Interviewer: The starting design is an antibody Fv against a bacterial glutaredoxin.

The target sequence is: MSSVPVLMYSTPSCPYCRMAESLLRSKGVTPEQIRIDRDPQQRQVMTTRSHGRHTVPQIFIGEQHVGGYDDLAALDKKGLLDGLLRGKS

The starting heavy and light chains are: VH: EVQLVESGGGLVQPGGSLRLSCAASGFTFSRYYIHWVRKAPGKGLEWVARIFPLFDTTRYADSVKGRFTISADTSKNTAYLQMNSLRAEDTAVYYCSREGSSSIPGLLYWGQGTLVTVSS VL: DIQMTQSPSSLSASVGDRVTITCRASQDIELSLAWYQEKPGKAPKLLIYSASTLQSGVPSRFSGSRSGTDFTLTISSLQPEDFATYYCQQYYGEVWTFGQGTKVEIK

Predicted starting complex, target first:
Amino acid sequence: MSSVPVLMYSTPSCPYCRMAESLLRSKGVTPEQIRIDRDPQQRQVMTTRSHGRHTVPQIFIGEQHVGGYDDLAALDKKGLLDGLLRGKS
Amino acid sequence: EVQLVESGGGLVQPGGSLRLSCAASGFTFSRYYIHWVRKAPGKGLEWVARIFPLFDTTRYADSVKGRFTISADTSKNTAYLQMNSLRAEDTAVYYCSREGSSSIPGLLYWGQGTLVTVSS
Amino acid sequence: DIQMTQSPSSLSASVGDRVTITCRASQDIELSLAWYQEKPGKAPKLLIYSASTLQSGVPSRFSGSRSGTDFTLTISSLQPEDFATYYCQQYYGEVWTFGQGTKVEIK
Repeated sequence: MSSVPVLMYSTPSCPYCRMAESLLRSKGVTPEQIRIDRDPQQRQVMTTRSHGRHTVPQIFIGEQHVGGYDDLAALDKKGLLDGLLRGKS
Repeated sequence: EVQLVESGGGLVQPGGSLRLSCAASGFTFSRYYIHWVRKAPGKGLEWVARIFPLFDTTRYADSVKGRFTISADTSKNTAYLQMNSLRAEDTAVYYCSREGSSSIPGLLYWGQGTLVTVSS
Repeated sequence: DIQMTQSPSSLSASVGDRVTITCRASQDIELSLAWYQEKPGKAPKLLIYSASTLQSGVPSRFSGSRSGTDFTLTISSLQPEDFATYYCQQYYGEVWTFGQGTKVEIK
């Protein structure tokens, strides 16, 4: 179980959401998912928290807004994702 | 450099079939939506279909559903549009296009187009 | 399907004019709207996505805005290279649709 909460705004038919979840699961992390197709008000919350980003997924690791799938994958390619998932104290 | 090159356009009779190809390079083909968009003479742009090659998930405009099939061959970095039961109103320049990224949902990259003429 | 009603169908303008093109969605599409520029013999060019986000390399004289289901493309000071046809396009639904286009012509 991850020591740092991971939250992902998503929809069920979103390919990049599937790719982001798969990447996180490959690290032993199951993100909490907020389905914006079932809760339209959550799309507005997502947009506010992501500083105007409207696309899914939007991923948060602890308090940090990572961004979408592109951003998550870039962190992993740089070798930075594992440390972020472990967090600090 | 992202490149998309359409081919396979030509003259075909009503009721006929034609397959368009979209050869892609400069990006990881399976990980981006590929779209077909057409422009008929004297008319505007019309979205036709899309595919996400990694998952083989497809969607179609109502005007072509049941007649057109979009597909992808990831080993050849090529998307296809199989067009069956063609009608005069399918006459258009057909473009393939790629979305910008997971964060840029617009149609950012376009090929030069290939002309399809459906005429008796 | 979500219909996009674009107006005007055409307009004439002079270099330096402020040009406004509108697009109305038949239902709420949130911010899932893009604007494209098309010139004769060339593929369309993405100008704006997410209603108001300017694509990289697009001049700052282009801007987009939203009020409910009404969307606006503005060219603050028209340049000679801006004479073209402009399209809005929604990507909210599973089926994407374009507006019918607005041709911007030199006066």

How does the design sit?

Designer: All structures and binding verdicts here are computed, not measured. Numbering runs sequentially along each chain, not by an antibody scheme. Heavy-chain Tyr33, Phe52, Leu54 and Phe55 cover a target helix bearing Pro15, Tyr16, Arg18 and Met19, with heavy-chain Arg31 alongside. In CDR-H3, Ser101 and Ser102 hydrogen-bond to target Asp70, and Pro105 rests on target Thr55. Light-chain Glu30 forms a salt bridge with target Arg43, and light-chain Leu31 lies against target His54.

Interviewer: What happens with heavy-chain threonine 57 to valine plus light-chain serine 50 to lysine?

Designer: Predicted affinity is lower than for the start, our reference. Valine gains contact with target Pro15 from CDR-H2, while lysine loses the serine's faint touch on target His54. Neither edit can be blamed individually.

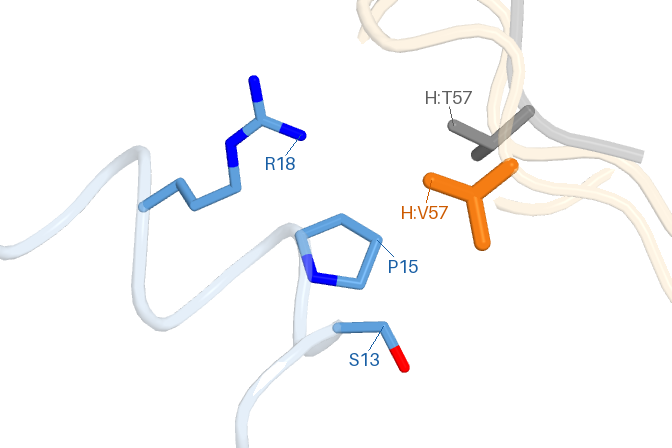
Heavy-chain threonine 57 to valine near target Pro15 and Arg18, with the old side chain gray, the new one orange and target residues blue. These views use one predicted model apiece and draw its polar contacts as dashes; the text counts only contacts that most of the models share.

Interviewer: And heavy-chain tyrosine 32 to asparagine with serine 101 to threonine?

Designer: Predicted affinity is far lower, and the mutant cannot be placed reliably. In the reference, Tyr32 in CDR-H1 grazes target Tyr16 and Ser101 bonds to target Asp70. Losing the ring or branching the serine could each be responsible.

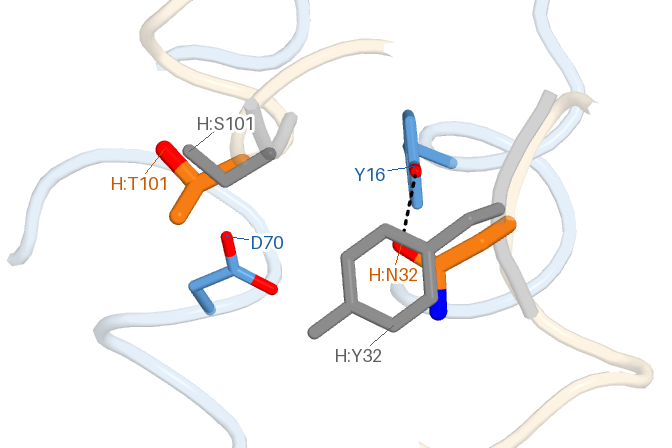
Heavy-chain tyrosine 32 to asparagine and serine 101 to threonine, with target Tyr16 and Asp70.

Interviewer: How about heavy-chain tyrosine 33 to lysine with serine 102 to alanine?

Designer: This mutant also has much lower predicted affinity, with no dependable pose. It gives up both the ring against target Pro15 and a hydroxyl that bonds to target Asp70. Either loss could matter.

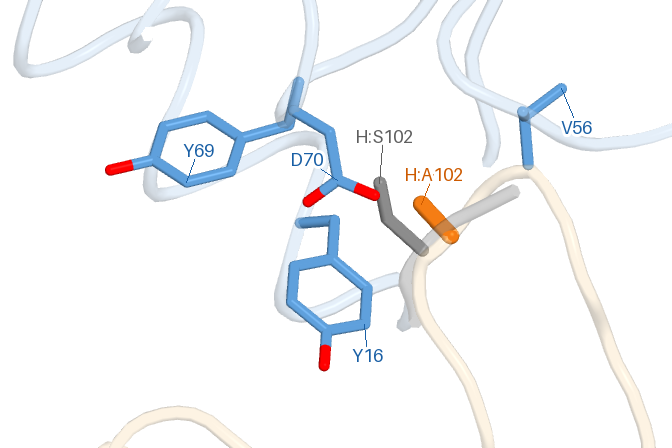
Heavy-chain serine 102 to alanine, overlaid on the earlier pose, with target Tyr16, Tyr69 and Asp70.

Interviewer: What does light-chain leucine 31 to tyrosine do?

Designer: It raises predicted affinity, and this mutant becomes the reference. Both residues lie against target His54 from CDR-L1, but a flat aromatic ring plausibly fits the histidine better than a branched aliphatic side chain.

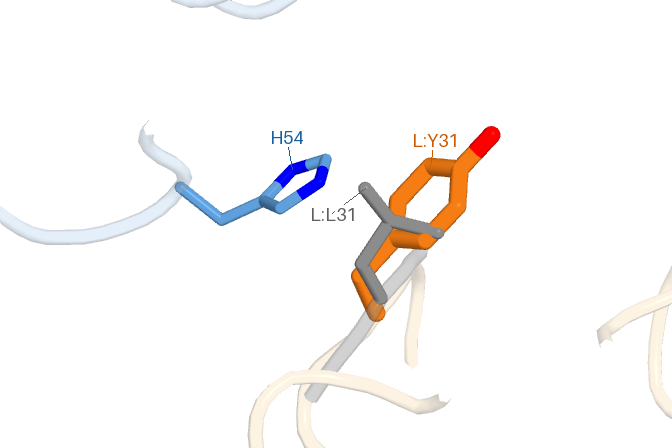
Light-chain leucine 31 to tyrosine beside target His54.

Interviewer: What about heavy-chain arginine 31 to aspartate with light-chain glutamate 30 to asparagine?

Designer: Predicted affinity is higher, so both edits carry forward. Aspartate keeps the backbone hydrogen bond to target Tyr16 and the contact with target Met19. Asparagine gives up the salt bridge and only brushes target Arg43. The contacts don't explain the gain, but that bridge appears dispensable.

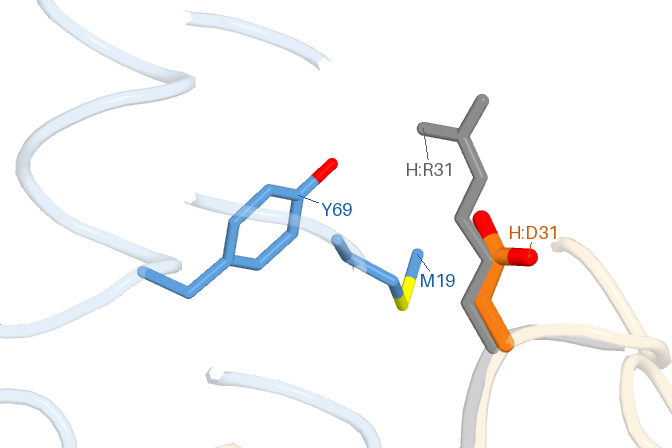
Heavy-chain arginine 31 to aspartate, with target Met19 and Tyr69.

Interviewer: How does heavy-chain proline 105 to leucine fare?

Designer: Its predicted affinity is far lower. Leucine still meets target Thr55, but at target Tyr16, heavy-chain Asp31 loses its backbone hydrogen bond while heavy-chain Glu99 gains a bond. Proline restricts the backbone, so it may hold CDR-H3 in a shape the neighbouring contacts need.

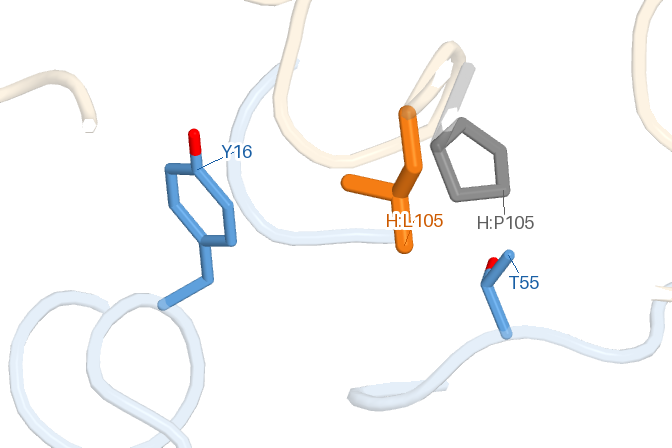
Heavy-chain proline 105 to leucine, with target Tyr16 and Thr55.

Interviewer: Suppose we take light-chain asparagine 30 to lysine and tyrosine 31 to leucine?

Designer: Predicted affinity ends up much lower. Leucine still touches target His54, but without a ring. Lysine finds no stable partner, and its positive charge may be unwelcome near target Arg43.

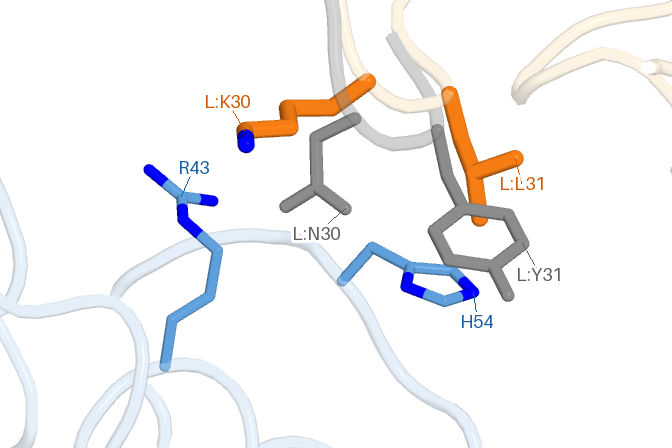
Light-chain asparagine 30 to lysine and tyrosine 31 to leucine, with target Arg43 and His54.

Interviewer: And light-chain tryptophan 96 to alanine?

Designer: That gives higher predicted affinity and a new reference. Neither residue makes lasting contact with the target from this CDR-L3 position, so any explanation is indirect. Removing bulk might let the neighbouring loops settle differently.

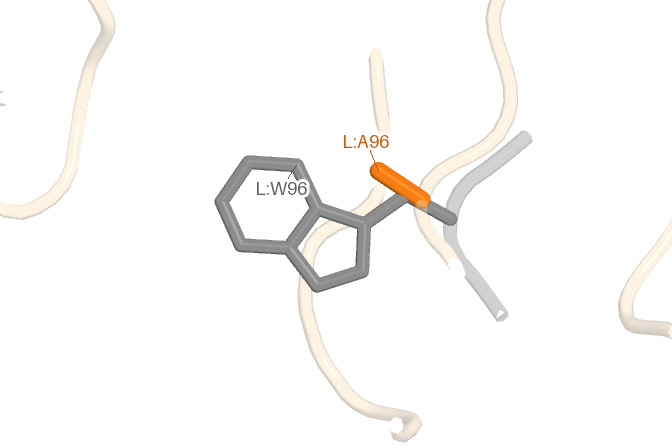
Light-chain tryptophan 96 to alanine, with no target residue close enough to draw.

Interviewer: What about light-chain tyrosine 31 to leucine alone?

Designer: Predicted affinity is lower. The contact with target His54 survives, which again suggests that the ring makes the difference. The drop is smaller than with lysine alongside, hinting that Lys30 carries its own cost, although the reference has changed in between.

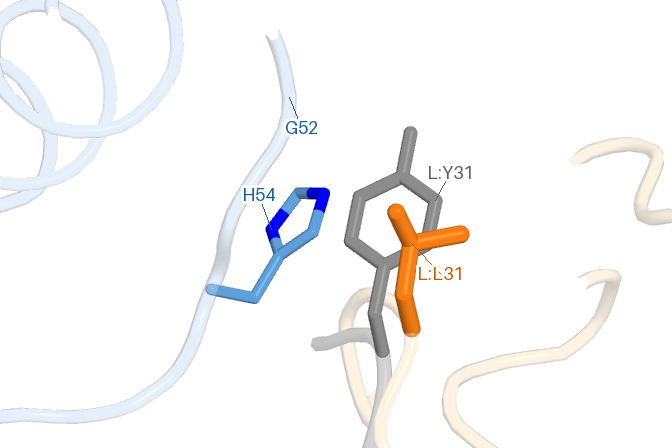
Light-chain tyrosine 31 to leucine near target Gly52 and His54.

Interviewer: What comes of heavy-chain serine 103 to proline?

Designer: Far lower predicted affinity, and no trustworthy pose. In the current reference, Ser103 joins its two CDR-H3 neighbours in hydrogen bonding to target Asp70. Proline has neither a hydroxyl nor a backbone NH to offer a carboxylate, and it may also distort the loop.

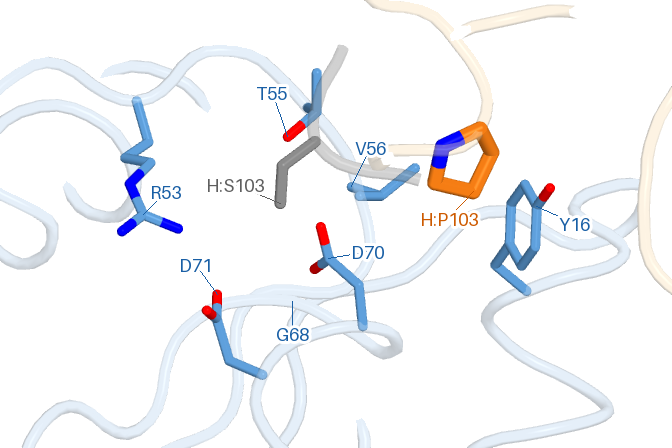
Heavy-chain serine 103 to proline, overlaid on the earlier pose, with target Arg53, Thr55, Asp70 and Asp71.

Interviewer: And heavy-chain serine 103 to glycine with light-chain serine 50 to arginine?

Designer: Again predicted affinity is much lower. Glycine hardly reaches target Asp70, heavy-chain Ser101 stops packing against that residue, and heavy-chain Ser102 loses a bond to the backbone of target Tyr69. The new arginine sits near target Arg53, where like charges may repel. Light-chain Glu94 gains a bond to target Ser13, apparently too little to compensate.

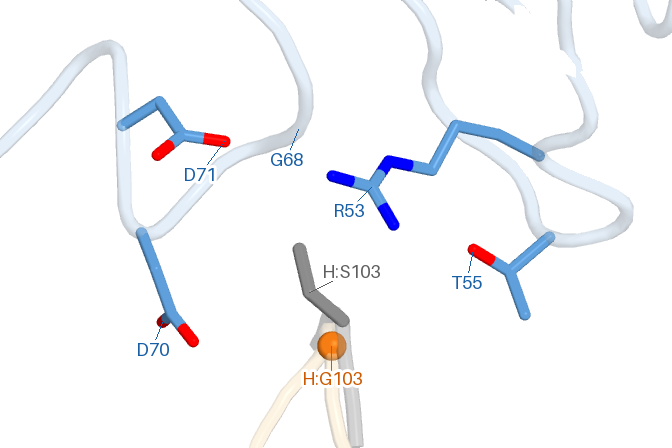
Heavy-chain serine 103 to glycine, with target Arg53, Asp70 and Asp71.

Interviewer: How do heavy-chain leucine 54 to tyrosine and serine 101 to leucine turn out?

Designer: The pair has far lower predicted affinity. Tyrosine keeps the contact with target Met19. Leu101 presses against target Tyr16 and Asp70 but lacks the serine's hydrogen bond. A nonpolar group beside a carboxylate is a plausible culprit, though the edits aren't separated.

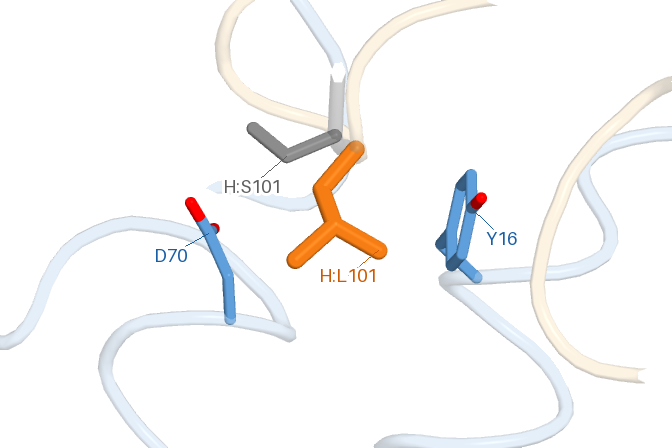
Heavy-chain serine 101 to leucine, with target Tyr16 and Asp70.

Interviewer: What about heavy-chain tyrosine 32 to tryptophan?

Designer: Predicted affinity comes out far lower. Tryptophan lies more fully against target Tyr16, and heavy-chain Tyr33 now touches it too, but heavy-chain Asp31 loses its backbone bond there. The larger ring may shift CDR-H1, so more contact need not mean a better fit.

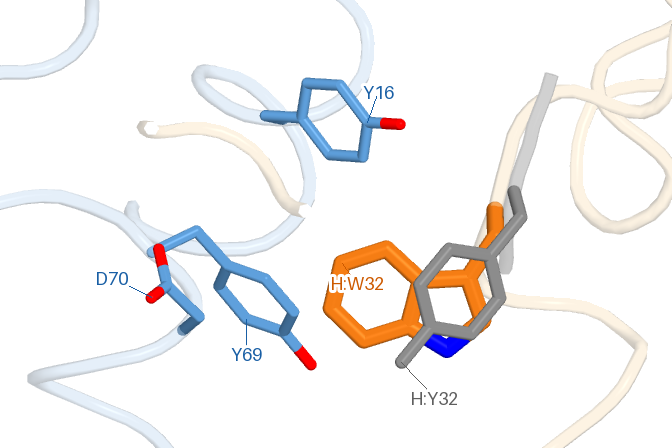
Heavy-chain tyrosine 32 to tryptophan, with target Tyr16, Tyr69 and Asp70.

Interviewer: And light-chain tyrosine 31 to isoleucine?

Designer: Lower predicted affinity. Like leucine, isoleucine reaches target His54 yet falls short of tyrosine. Hydrophobic bulk alone seems insufficient, which points to the ring or its hydroxyl.

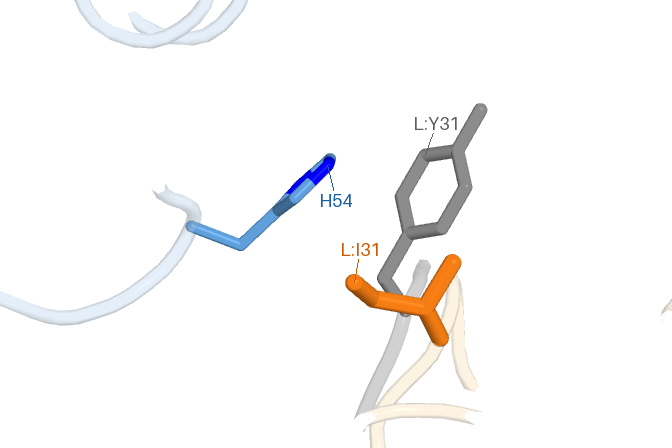
Light-chain tyrosine 31 to isoleucine beside target His54.

Interviewer: What follows from heavy-chain phenylalanine 52 to leucine with serine 101 to phenylalanine?

Designer: Predicted affinity is much lower, and the pose is uncertain. This mutant removes a CDR-H2 ring spanning target Pro15, Tyr16 and Met19, along with a hydroxyl bonded to target Asp70. Both patches are altered, so the cause stays open.

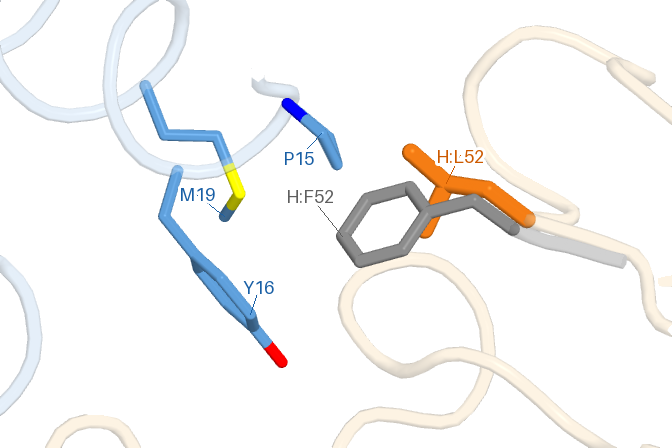
Heavy-chain phenylalanine 52 to leucine, overlaid on the earlier pose, with target Pro15, Tyr16 and Met19.

Interviewer: How does heavy-chain serine 103 to tryptophan compare?

Designer: It is far lower in predicted affinity. Tryptophan trades the bond to target Asp70 for glancing contacts with target Arg53, Thr55, Asp70 and Asp71. As in the glycine mutant, heavy-chain Ser101 and Ser102 also lose contacts. All three replacements at this position lack the hydroxyl, suggesting that it helps anchor the loop.

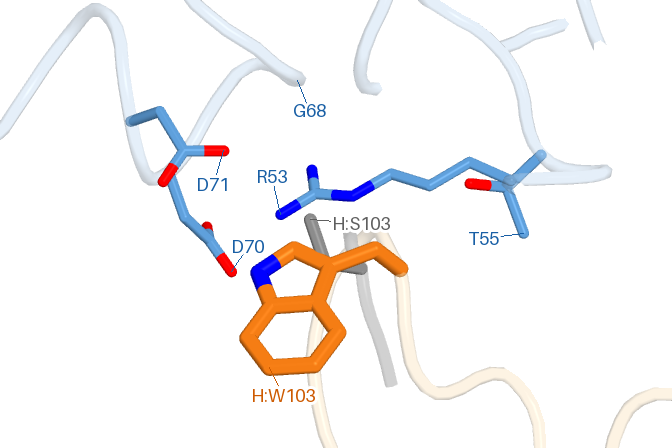
Heavy-chain serine 103 to tryptophan, with target Arg53, Thr55, Asp70 and Asp71.

Interviewer: And heavy-chain tyrosine 32 to phenylalanine with leucine 54 to glutamine?

Designer: Predicted affinity is essentially unchanged, so the reference stays. Phenylalanine skims target Tyr16 as tyrosine does, and glutamine still lies against target Met19. Unless the effects cancel, neither the hydroxyl at 32 nor a strictly nonpolar residue at 54 is needed.

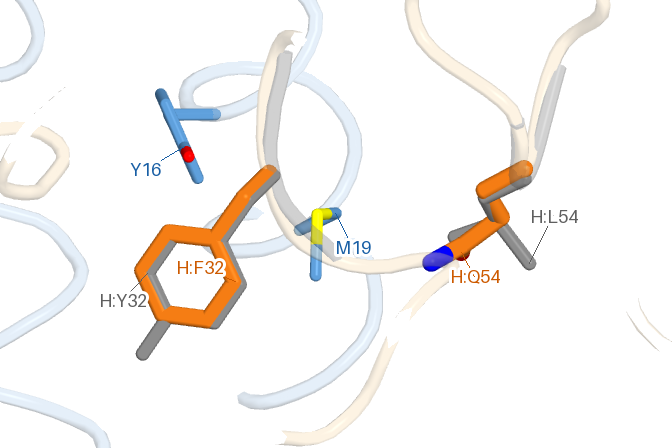
Heavy-chain tyrosine 32 to phenylalanine and leucine 54 to glutamine, with target Tyr16 and Met19.

Interviewer: Which design is best overall?

Designer: The one carrying heavy-chain Asp31 and light-chain Asn30, Tyr31 and Ala96. Its predicted affinity is far higher than the start's, and its interface is modelled with confidence.

Its sequences are: VH: EVQLVESGGGLVQPGGSLRLSCAASGFTFSDYYIHWVRKAPGKGLEWVARIFPLFDTTRYADSVKGRFTISADTSKNTAYLQMNSLRAEDTAVYYCSREGSSSIPGLLYWGQGTLVTVSS VL: DIQMTQSPSSLSASVGDRVTITCRASQDINYSLAWYQEKPGKAPKLLIYSASTLQSGVPSRFSGSRSGTDFTLTISSLQPEDFATYYCQQYYGEVATFGQGTKVEIK

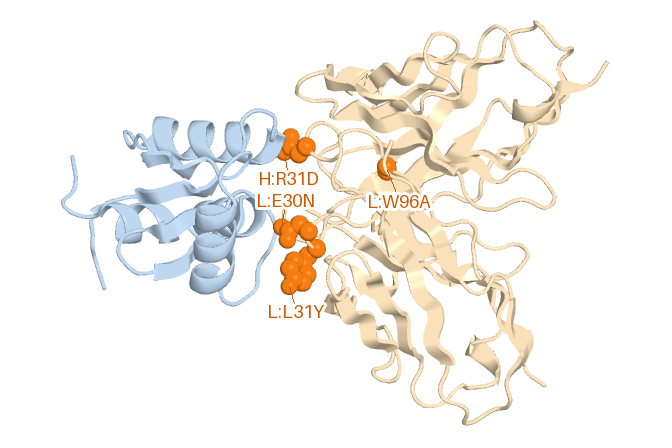
The whole final complex, with the target pale blue, the binder pale orange and side chains that differ from the start as orange spheres.

Interviewer: So what does this target want from a binder?

Designer: The predictions favor small hydrogen-bond donors around target Asp70, supplied by heavy-chain serines 101 to 103, with Pro105 nearby on target Thr55. Every mutant replacing one of these has far lower predicted affinity, though only 103 and 105 are changed alone.

Over target Pro15, Tyr16 and Met19, they favor keeping the aromatic cover of heavy-chain Tyr33, Phe52 and Phe55, although none is tested singly. Heavy-chain 32 seems to suit a single ring and 54 tolerates glutamine, while the backbone bond from heavy-chain 31 to target Tyr16 looks worth preserving.

On the light chain, they favor tyrosine at 31 against target His54 and alanine over tryptophan at 96, and they need no salt bridge to target Arg43. They argue against bulky residues among the CDR-H3 serines, tryptophan at heavy-chain 32 and, more tentatively, positive charges at light-chain 30 and 50, near target Arg43 and Arg53.